The target is a carrier domain-containing protein from Eubacteriales, possibly a single domain of it.

Target sequence: MEKKEIKDKLLDIIEEEVPEVDKNAIDTSASLSDDGLDSVSLIKVIVDAEKEFDVVFDDRELALNKYENLNDVVELIEEKLQ

Starting minibinder sequence: SNEKFFKKVVEALEEANNPLSKRLLEIFRSAEEERSEEEFEKAEEQLKELLKEYKDDTEARIAIKSVSNAVYLLGEEYRRNQ

Predicted complex (target, then binder):
């Protein structure tokens, strides 16, 4: 699965979980807080992504201080899908 | 800045007020009170077992992963202050 497809699916998940955020306005290179995501909403997005992509993330891999932006999350998903 | 995340997690567990949320709150409070590598490791193991038990319950998994991230951040604070 290509990074673009992963990114598009992730943006759909974010719009579902954080309805006040317009997925078309998200800058995946911006910090998570600049995109309107706090730690709780990010955890919700990650759990939904595990189900969507049929992958499991180690809780230590998902430590909040490892994610600077949404592109980091996309890369982690891509690694899990190899 | 972890204080805001910890507060949100505790508030969500208190609002849910069910057997799982009470168990999760006990795990977090024990780690917060003891603040030792041994206690953080114990909490991580307990949370891993809960994830296995609730692997098909999205809401439970969100709550469990939220506490797992909180315990991880407590561990980071502890190591910084040594």
């Amino acid at each position: 699965m290509e990074k673009k497809e992963i990114k598009d699916k992730l943006l759909d998940i974010i719009e579902e979980e954080v309805p006040e955020v317009d997925k078309n306005a998200i800058d995946t290179s911006a910090s998570l807080s600049d995109d309107g995501l706090d730690s709780v909403s990010l955890i919700k997005v990650i759990v939904d992504a595990e189900k969507e992509f049929d992958v499991v993330f180690d809780d230590r891999e998902l430590a909040l201080n490892k994610y600077e932006n949404l592109n980091d999350v996309v890369e982690l998903i891509e690694e899990k899908l190899q | 800045s972890n204080e805001k995340f910890f507060k949100k997690v505790v508030e969500a567990l208190e609002e849910a007020n069910n057997p799982l949320s009470k168990r999760l709150l006990e795990i977090f409070r024990s780690a917060e009170e003891e603040r030792s590598e041994e206690e953080f490791e114990k909490a991580e193991e307990q949370l891993k077992e809960l994830l296995k038990e609730y692997k098909d319950d999205t809401e439970a998994r969100i709550a469990i992963k939220s506490v797992s991230n909180a315990v991880y951040l407590l561990g980071e604070e502890y190591r910084r202050n040594q």

Every structure and effect described here is a computational prediction, and none has been confirmed by experiment.

## Trial 1: positions 48 and 72

Two binder residues change: lysine 48 to glutamine in helix 3, and tyrosine 72 to methionine in helix 4. The starting design, our baseline, cannot be placed reliably on the target, so neither old residue has known contacts. Judged against the baseline, the pair confers essentially no change in predicted binding. Gln48 hydrogen-bonds to the target's Asp59, and Met72 rests on Asp59 and Ala63, but these contacts apparently add little. Neither change is kept.

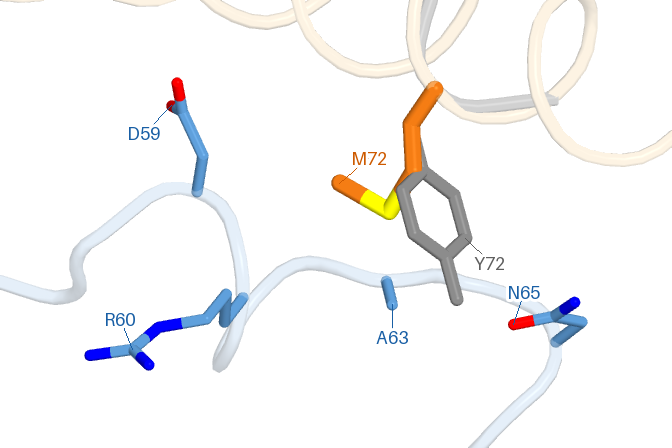
Tyrosine 72 to methionine near the target's Asp59, Arg60, Ala63 and Asn65, with the old side chain gray, the new one orange and target residues blue. Only one of the repeated predictions is pictured each time, with dashes for its possible hydrogen bonds; the text counts only contacts that most of the models share.

## Trial 2: position 62

The change is isoleucine 62 to aspartate in helix 4, again with no reliable contacts for the old residue. The variant is expected to fall short of the baseline in binding the target. Its placement is also uncertain, so no contact explains the drop, and Ile62 stays.

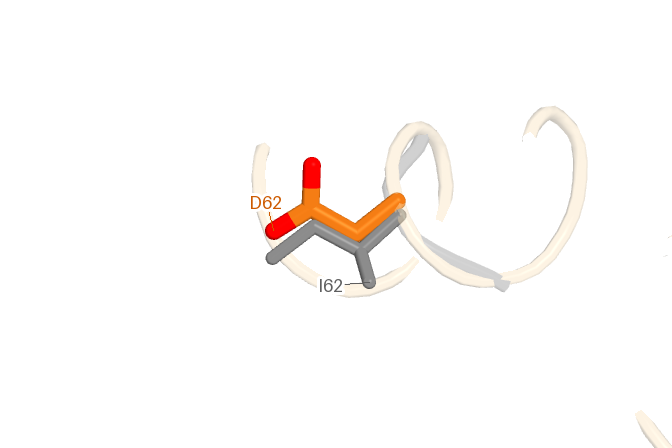
Isoleucine 62 to aspartate, with the old binder laid onto the new pose and no target residue near enough to draw.

## Trial 3: position 51

In helix 3, leucine 51 changes to tyrosine; the leucine's contacts are likewise unknown. Following this change, predicted binding is greatly enhanced. Tyr51 lies against the target's Glu50 and hydrogen-bonds to it. Tyrosine offers both a broad ring and a hydroxyl, which may help the binder settle into one orientation. This variant becomes the baseline.

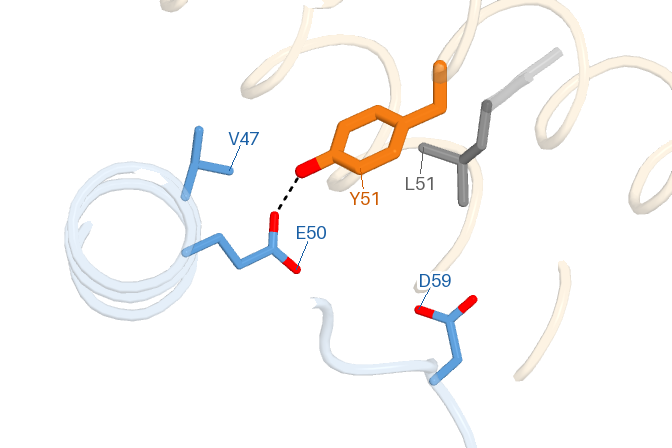
Leucine 51 to tyrosine, with the target's Val47, Glu50 and Asp59.

## Trial 4: position 69

Next is asparagine 69 to phenylalanine in helix 4, where the asparagine only grazes the target's Ile43 and Asp59. Against the baseline, this confers much stronger predicted binding. Phe69 packs against the target's Ile43, Leu62 and Ala63, while the binder's Tyr72 leaves Ala63. A large nonpolar ring probably buries this hydrophobic patch as a small polar amide cannot. Phe69 joins Tyr51 in the baseline.

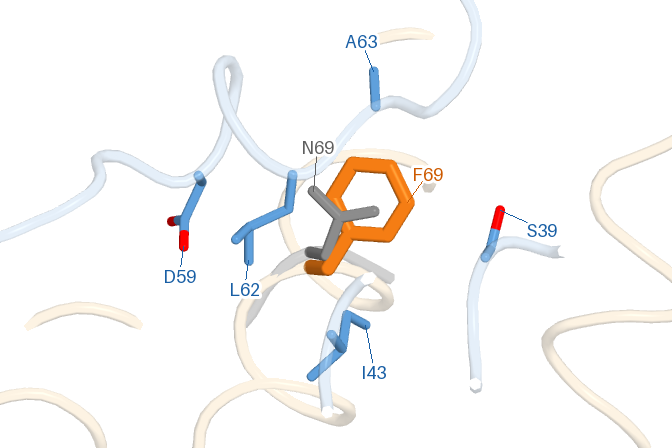
Asparagine 69 to phenylalanine, with the target's Ser39, Ile43, Asp59, Leu62 and Ala63.

## Trial 5: position 61

This trial changes arginine 61 to isoleucine in helix 4. The arginine brushes the target's Val47 and Glu50. The variant is expected to roughly equal the baseline in binding. Ile61 packs on Val47, and the binder's Glu44 no longer sits near the like-charged target Asp59, but Tyr51 loses its contacts with Glu50. Gains and losses may cancel, or those Tyr51 contacts may not be the whole reason tyrosine helps. Arg61 stays.

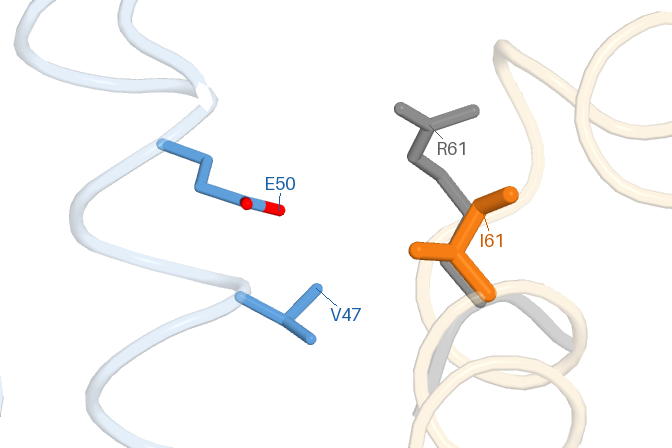
Arginine 61 to isoleucine, with the target's Val47 and Glu50.

## Trial 6: positions 62 and 69

The changes are isoleucine 62 to phenylalanine and phenylalanine 69 to tryptophan. Ile62 rests on the target's Lys44 and Val47, and Phe69 on its Ile43, Leu62 and Ala63. Following both changes, predicted binding is sharply reduced. Phe62 now meets the target's Val40, Ile43 and Lys44, while Trp69 meets its Leu42 and Ile43, leaving Leu62 and Ala63. The binder's Tyr72 trades Arg60 for Ala63, and Tyr51 reaches the target's Val56. The extra bulk seems to shift the fit, though neither change can be blamed alone. Both are dropped.

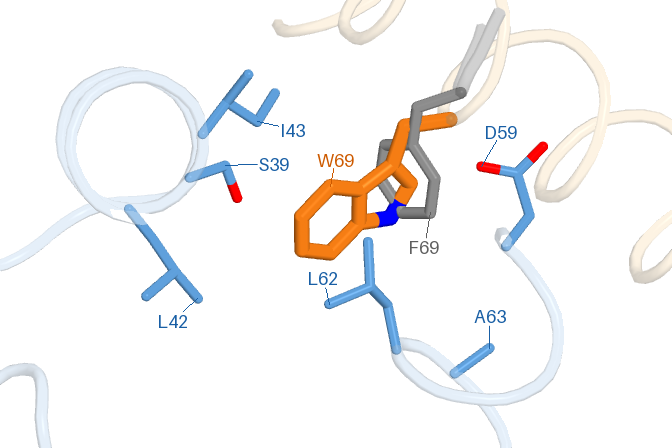
Phenylalanine 69 to tryptophan, with target residues including Leu42, Ile43, Leu62 and Ala63.

## Trial 7: positions 61 and 72

Here arginine 61 changes to glutamine and tyrosine 72 to tryptophan. Arg61 skims the target's Val47 and Glu50, and Tyr72 lies on its Asp59 and Arg60. Relative to the baseline, the pair confers no real change in predicted binding. Trp72 keeps the same partners, suggesting that either ring serves. Gln61 hydrogen-bonds to the target's Lys51, which also gains a backbone hydrogen bond with the binder's Lys55. Such bonds may earn little because they replace bonds to water. The baseline stands.

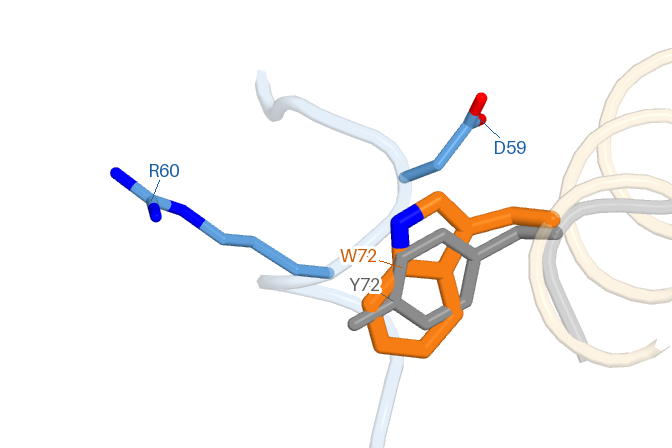
Tyrosine 72 to tryptophan, with the target's Asp59 and Arg60.

## Trial 8: position 65

In helix 4, lysine 65 changes to valine. The lysine packs on the target's Val47 and Leu62, forms a salt bridge with Glu50, and hydrogen-bonds to the backbone of Phe57. The variant is expected to fall far short of the baseline in binding. Val65 touches the target's Ile43, Val47 and Leu62 but can make neither polar bond. The binder's Ser68 and Tyr72 also lose the target's Asp59, and Phe69 loses its Leu62. New salt bridges, from the binder's Lys48 to Asp59 and Arg61 to Glu50, do not compensate. Lysine's long chain and charged tip probably both suit this spot, and it stays.

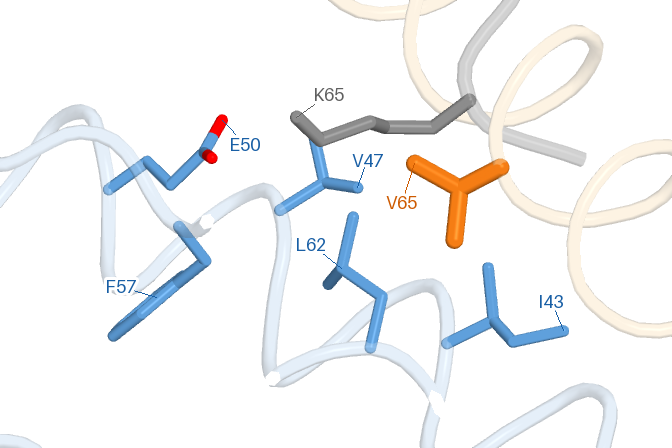
Lysine 65 to valine, with the target's Ile43, Val47, Glu50, Phe57 and Leu62.

## Trial 9: position 69

The change is phenylalanine 69 to histidine, replacing the ring that covers the target's Ile43, Leu62 and Ala63. Predicted binding is greatly reduced. His69 keeps Ile43 and Ala63 but misses the target's Leu62, and the binder's Tyr72 picks up Ala63. Histidine is smaller and more polar, so aromatic character alone appears insufficient for this patch. Phe69 stays.

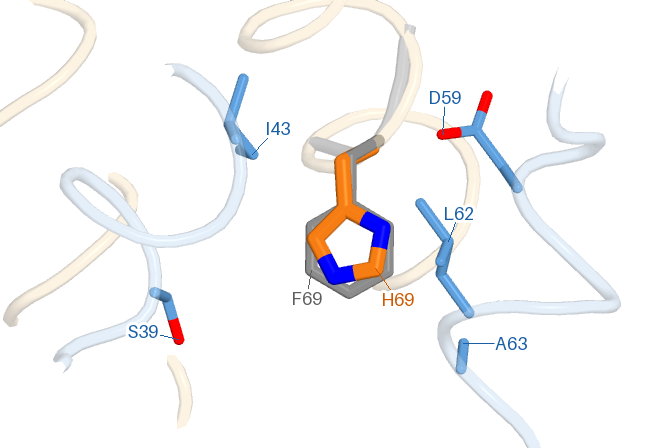
Phenylalanine 69 to histidine, with target residues including Ile43, Leu62 and Ala63.

## Trial 10: positions 39 and 66

This trial combines glutamate 39 to valine in helix 3 with serine 66 to leucine in helix 4. Glu39 has no consistent target contact, and Ser66 only grazes the target's Ile43. Judged against the baseline, the pair confers improved predicted binding. Leu66 packs on the target's Val40 and Ile43, while Val39 still has no consistent partner. The binder's Lys65 loses its bonds to Glu50 and the Phe57 backbone. Added hydrophobic cover is a plausible reason for the gain, but removing a negative charge could also help against an acidic target, and the two are not separated. Both changes enter the baseline.

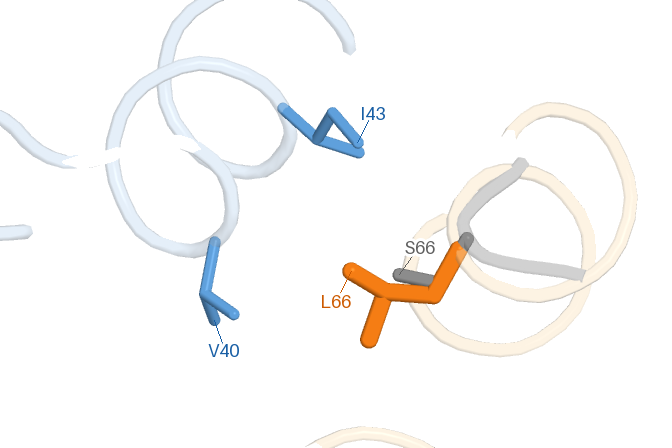
Serine 66 to leucine, with the target's Val40 and Ile43.

## Trial 11: positions 65 and 69

Now lysine 65 changes to isoleucine and phenylalanine 69 to valine. In this baseline, Lys65 rests on the target's Val47, and Phe69 on its Ile43, Leu62 and Ala63. Given both changes, the variant is expected to bind far more weakly than the baseline. It cannot be docked reliably, so there are no new contacts to read. Shortening both side chains may remove too much support, although their shares are unknown. Neither change is kept.

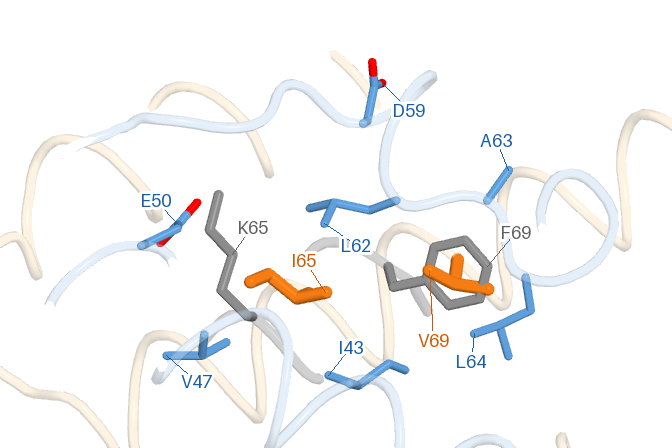
Lysine 65 to isoleucine and phenylalanine 69 to valine, with target residues including Ile43, Val47, Glu50, Leu62 and Ala63.

## Trial 12: position 65

The single change is lysine 65 to methionine, at the residue lying on the target's Val47. Following it, predicted binding is sharply reduced. Met65 packs on the target's Ile43, Val47 and Leu62. Phe69 slides from Leu62 and Ala63 toward the target's Ser39, and Ser68 loses its hydrogen bond to Asp59, although Arg61 gains a salt bridge with Glu50.

Methionine is nearly as long as lysine, so length is not enough. Nor is a lost salt bridge the explanation, since Lys65 has none in this baseline. Like valine, methionine seems to disturb the neighboring contacts, perhaps by settling into the patch that Phe69 needs. Lys65 stays.

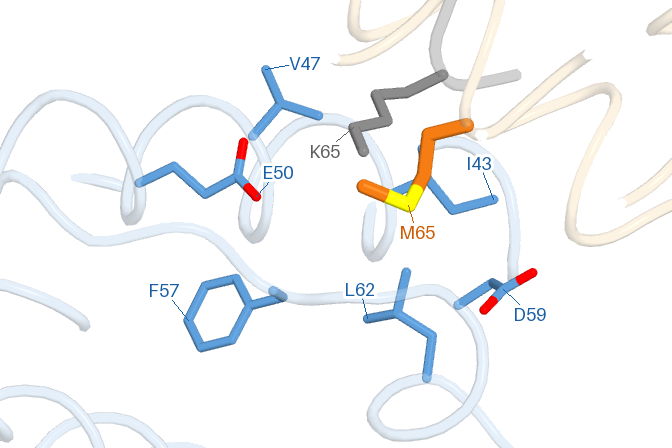
Lysine 65 to methionine, with target residues including Ile43, Val47, Glu50 and Leu62.

## Trial 13: positions 61 and 72

The changes are arginine 61 to valine and tyrosine 72 to lysine. Arg61 lightly touches the target's Val47 and Glu50, and Tyr72 lies on its Asp59 and Arg60. Against the baseline, the pair confers diminished predicted binding. Val61 packs on Val47, and Lys72 forms a salt bridge with Asp59 but leaves Arg60. The binder's Tyr51 and Ser68 lose their hydrogen bonds, while its Glu44 moves clear of Asp59. The new charge pair may not repay the lost ring and bonds, though either change could be responsible. Both are dropped.

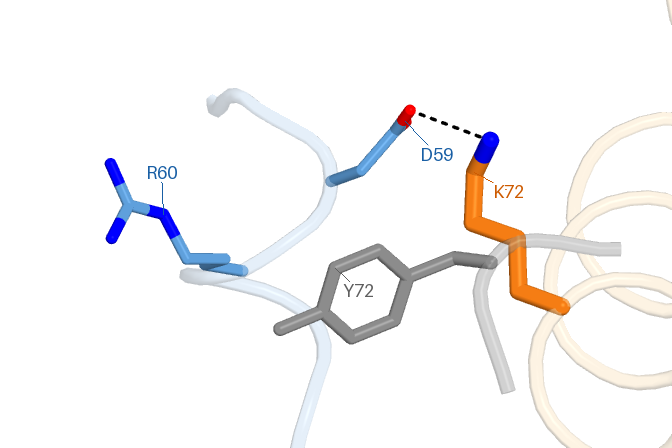
Tyrosine 72 to lysine, with the target's Asp59 and Arg60.

## Trial 14: position 62

Here isoleucine 62 changes to glycine, removing the side chain that sits on the target's Lys44 and Val47. The variant is expected to fall well short of the baseline in binding, a large drop. Gly62 hardly reaches the target's Ile43 and Val47, and Phe5 in the binder's first helix loses Ile43. The binder's Lys65 gains Ile43 and recovers its bonds to Glu50 and Phe57, without rescuing the design. Glycine probably leaves a gap and may also loosen the helix. Ile62 stays.

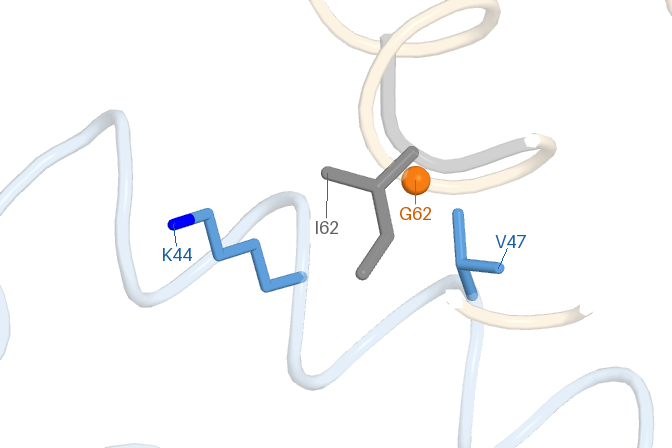
Isoleucine 62 to glycine, with the target's Lys44 and Val47.

## Trial 15: positions 62 and 66

This trial pairs isoleucine 62 to threonine with leucine 66 to glutamine. Ile62 contacts the target's Lys44 and Val47, and Leu66 its Val40 and Ile43. Following these changes, predicted binding is greatly reduced. Thr62 keeps Lys44 but loses Val47, while Gln66 packs on Ile43 and hydrogen-bonds to the Val40 backbone. The binder's Lys65 again gains Ile43 and its two polar bonds. Lost hydrophobic cover is a likely cause, but this trial alone cannot say at which position. The baseline stands.

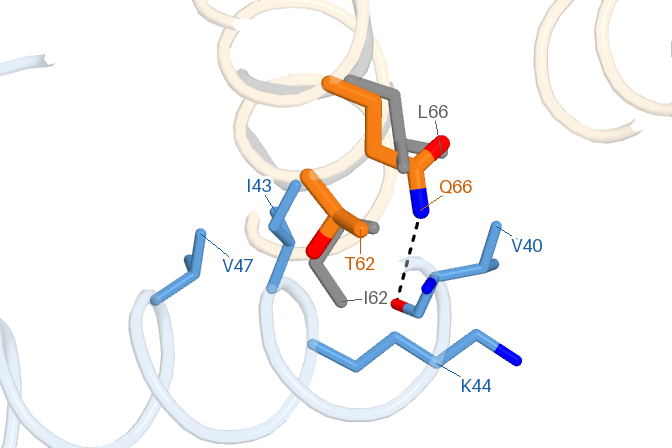
Isoleucine 62 to threonine and leucine 66 to glutamine, with the target's Val40, Ile43, Lys44 and Val47.

## Trial 16: position 66

The change is leucine 66 to glutamine alone, at the residue covering the target's Val40 and Ile43. Judged against the baseline, it confers about the same predicted binding. Gln66 packs on Ile43 and hydrogen-bonds to the Val40 backbone, and the binder's Lys65 regains its bonds to Glu50 and Phe57. These bonds may offset the lost nonpolar surface. Because glutamine is tolerated here, the drop in trial 15 points to Thr62, which is smaller and more polar than isoleucine. Leu66 stays.

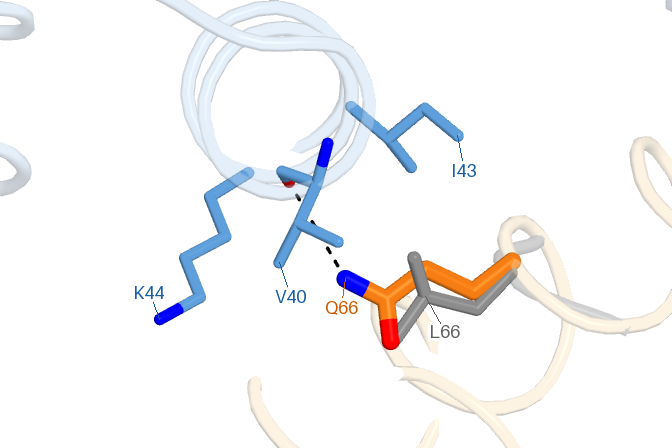
Leucine 66 to glutamine, with the target's Val40, Ile43 and Lys44.

## What the predictions favor

The best design comes from trial 10 and carries Val39, Tyr51, Leu66 and Phe69. It is predicted to bind far better than the starting design, with a confidently modelled interface.

Final sequence: SNEKFFKKVVEALEEANNPLSKRLLEIFRSAEEERSEEVFEKAEEQLKELYKEYKDDTEARIAIKLVSFAVYLLGEEYRRNQ

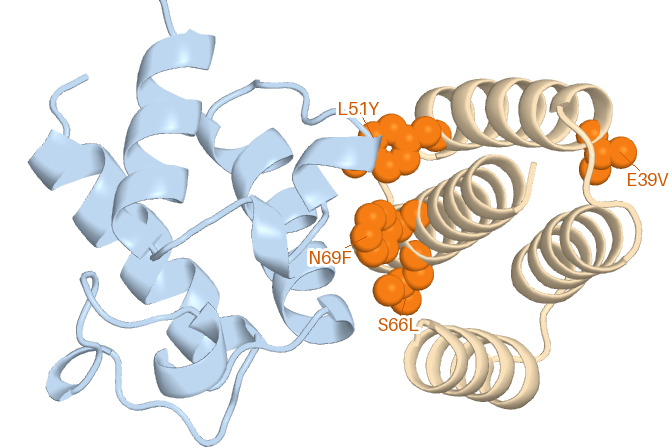
The final complex, with the target pale blue, the binder pale orange and the side chains that differ from the start as orange spheres.

The predictions favor a binder whose helix 4 covers the target's hydrophobic Val40, Ile43, Val47, Leu62 and Ala63. Binder position 69 does best with phenylalanine, large and nonpolar enough to span the target's Ile43, Leu62 and Ala63. Position 62 favors isoleucine against Lys44 and Val47. Position 65 favors lysine, even when it makes no salt bridge, while position 66 accepts either leucine or glutamine over Ile43.

Around this core, the predictions favor tyrosine at binder position 51, beside the target's Glu50. A ring at position 72 suits the target's Asp59 and Arg60, and the binder's Ser68 hydrogen-bonds to Asp59. Position 61 appears fairly tolerant. From helix 1, Phe5 packs on the target's Ser39, Val40 and Ile43, and Lys8 pairs with Asp38, though neither is varied here.

The changes to avoid are small or polar residues at binder positions 62 and 69, enlarging both together, and hydrophobic replacements for Lys65. In these models, extra hydrogen bonds and salt bridges do not make up for disturbing the core packing.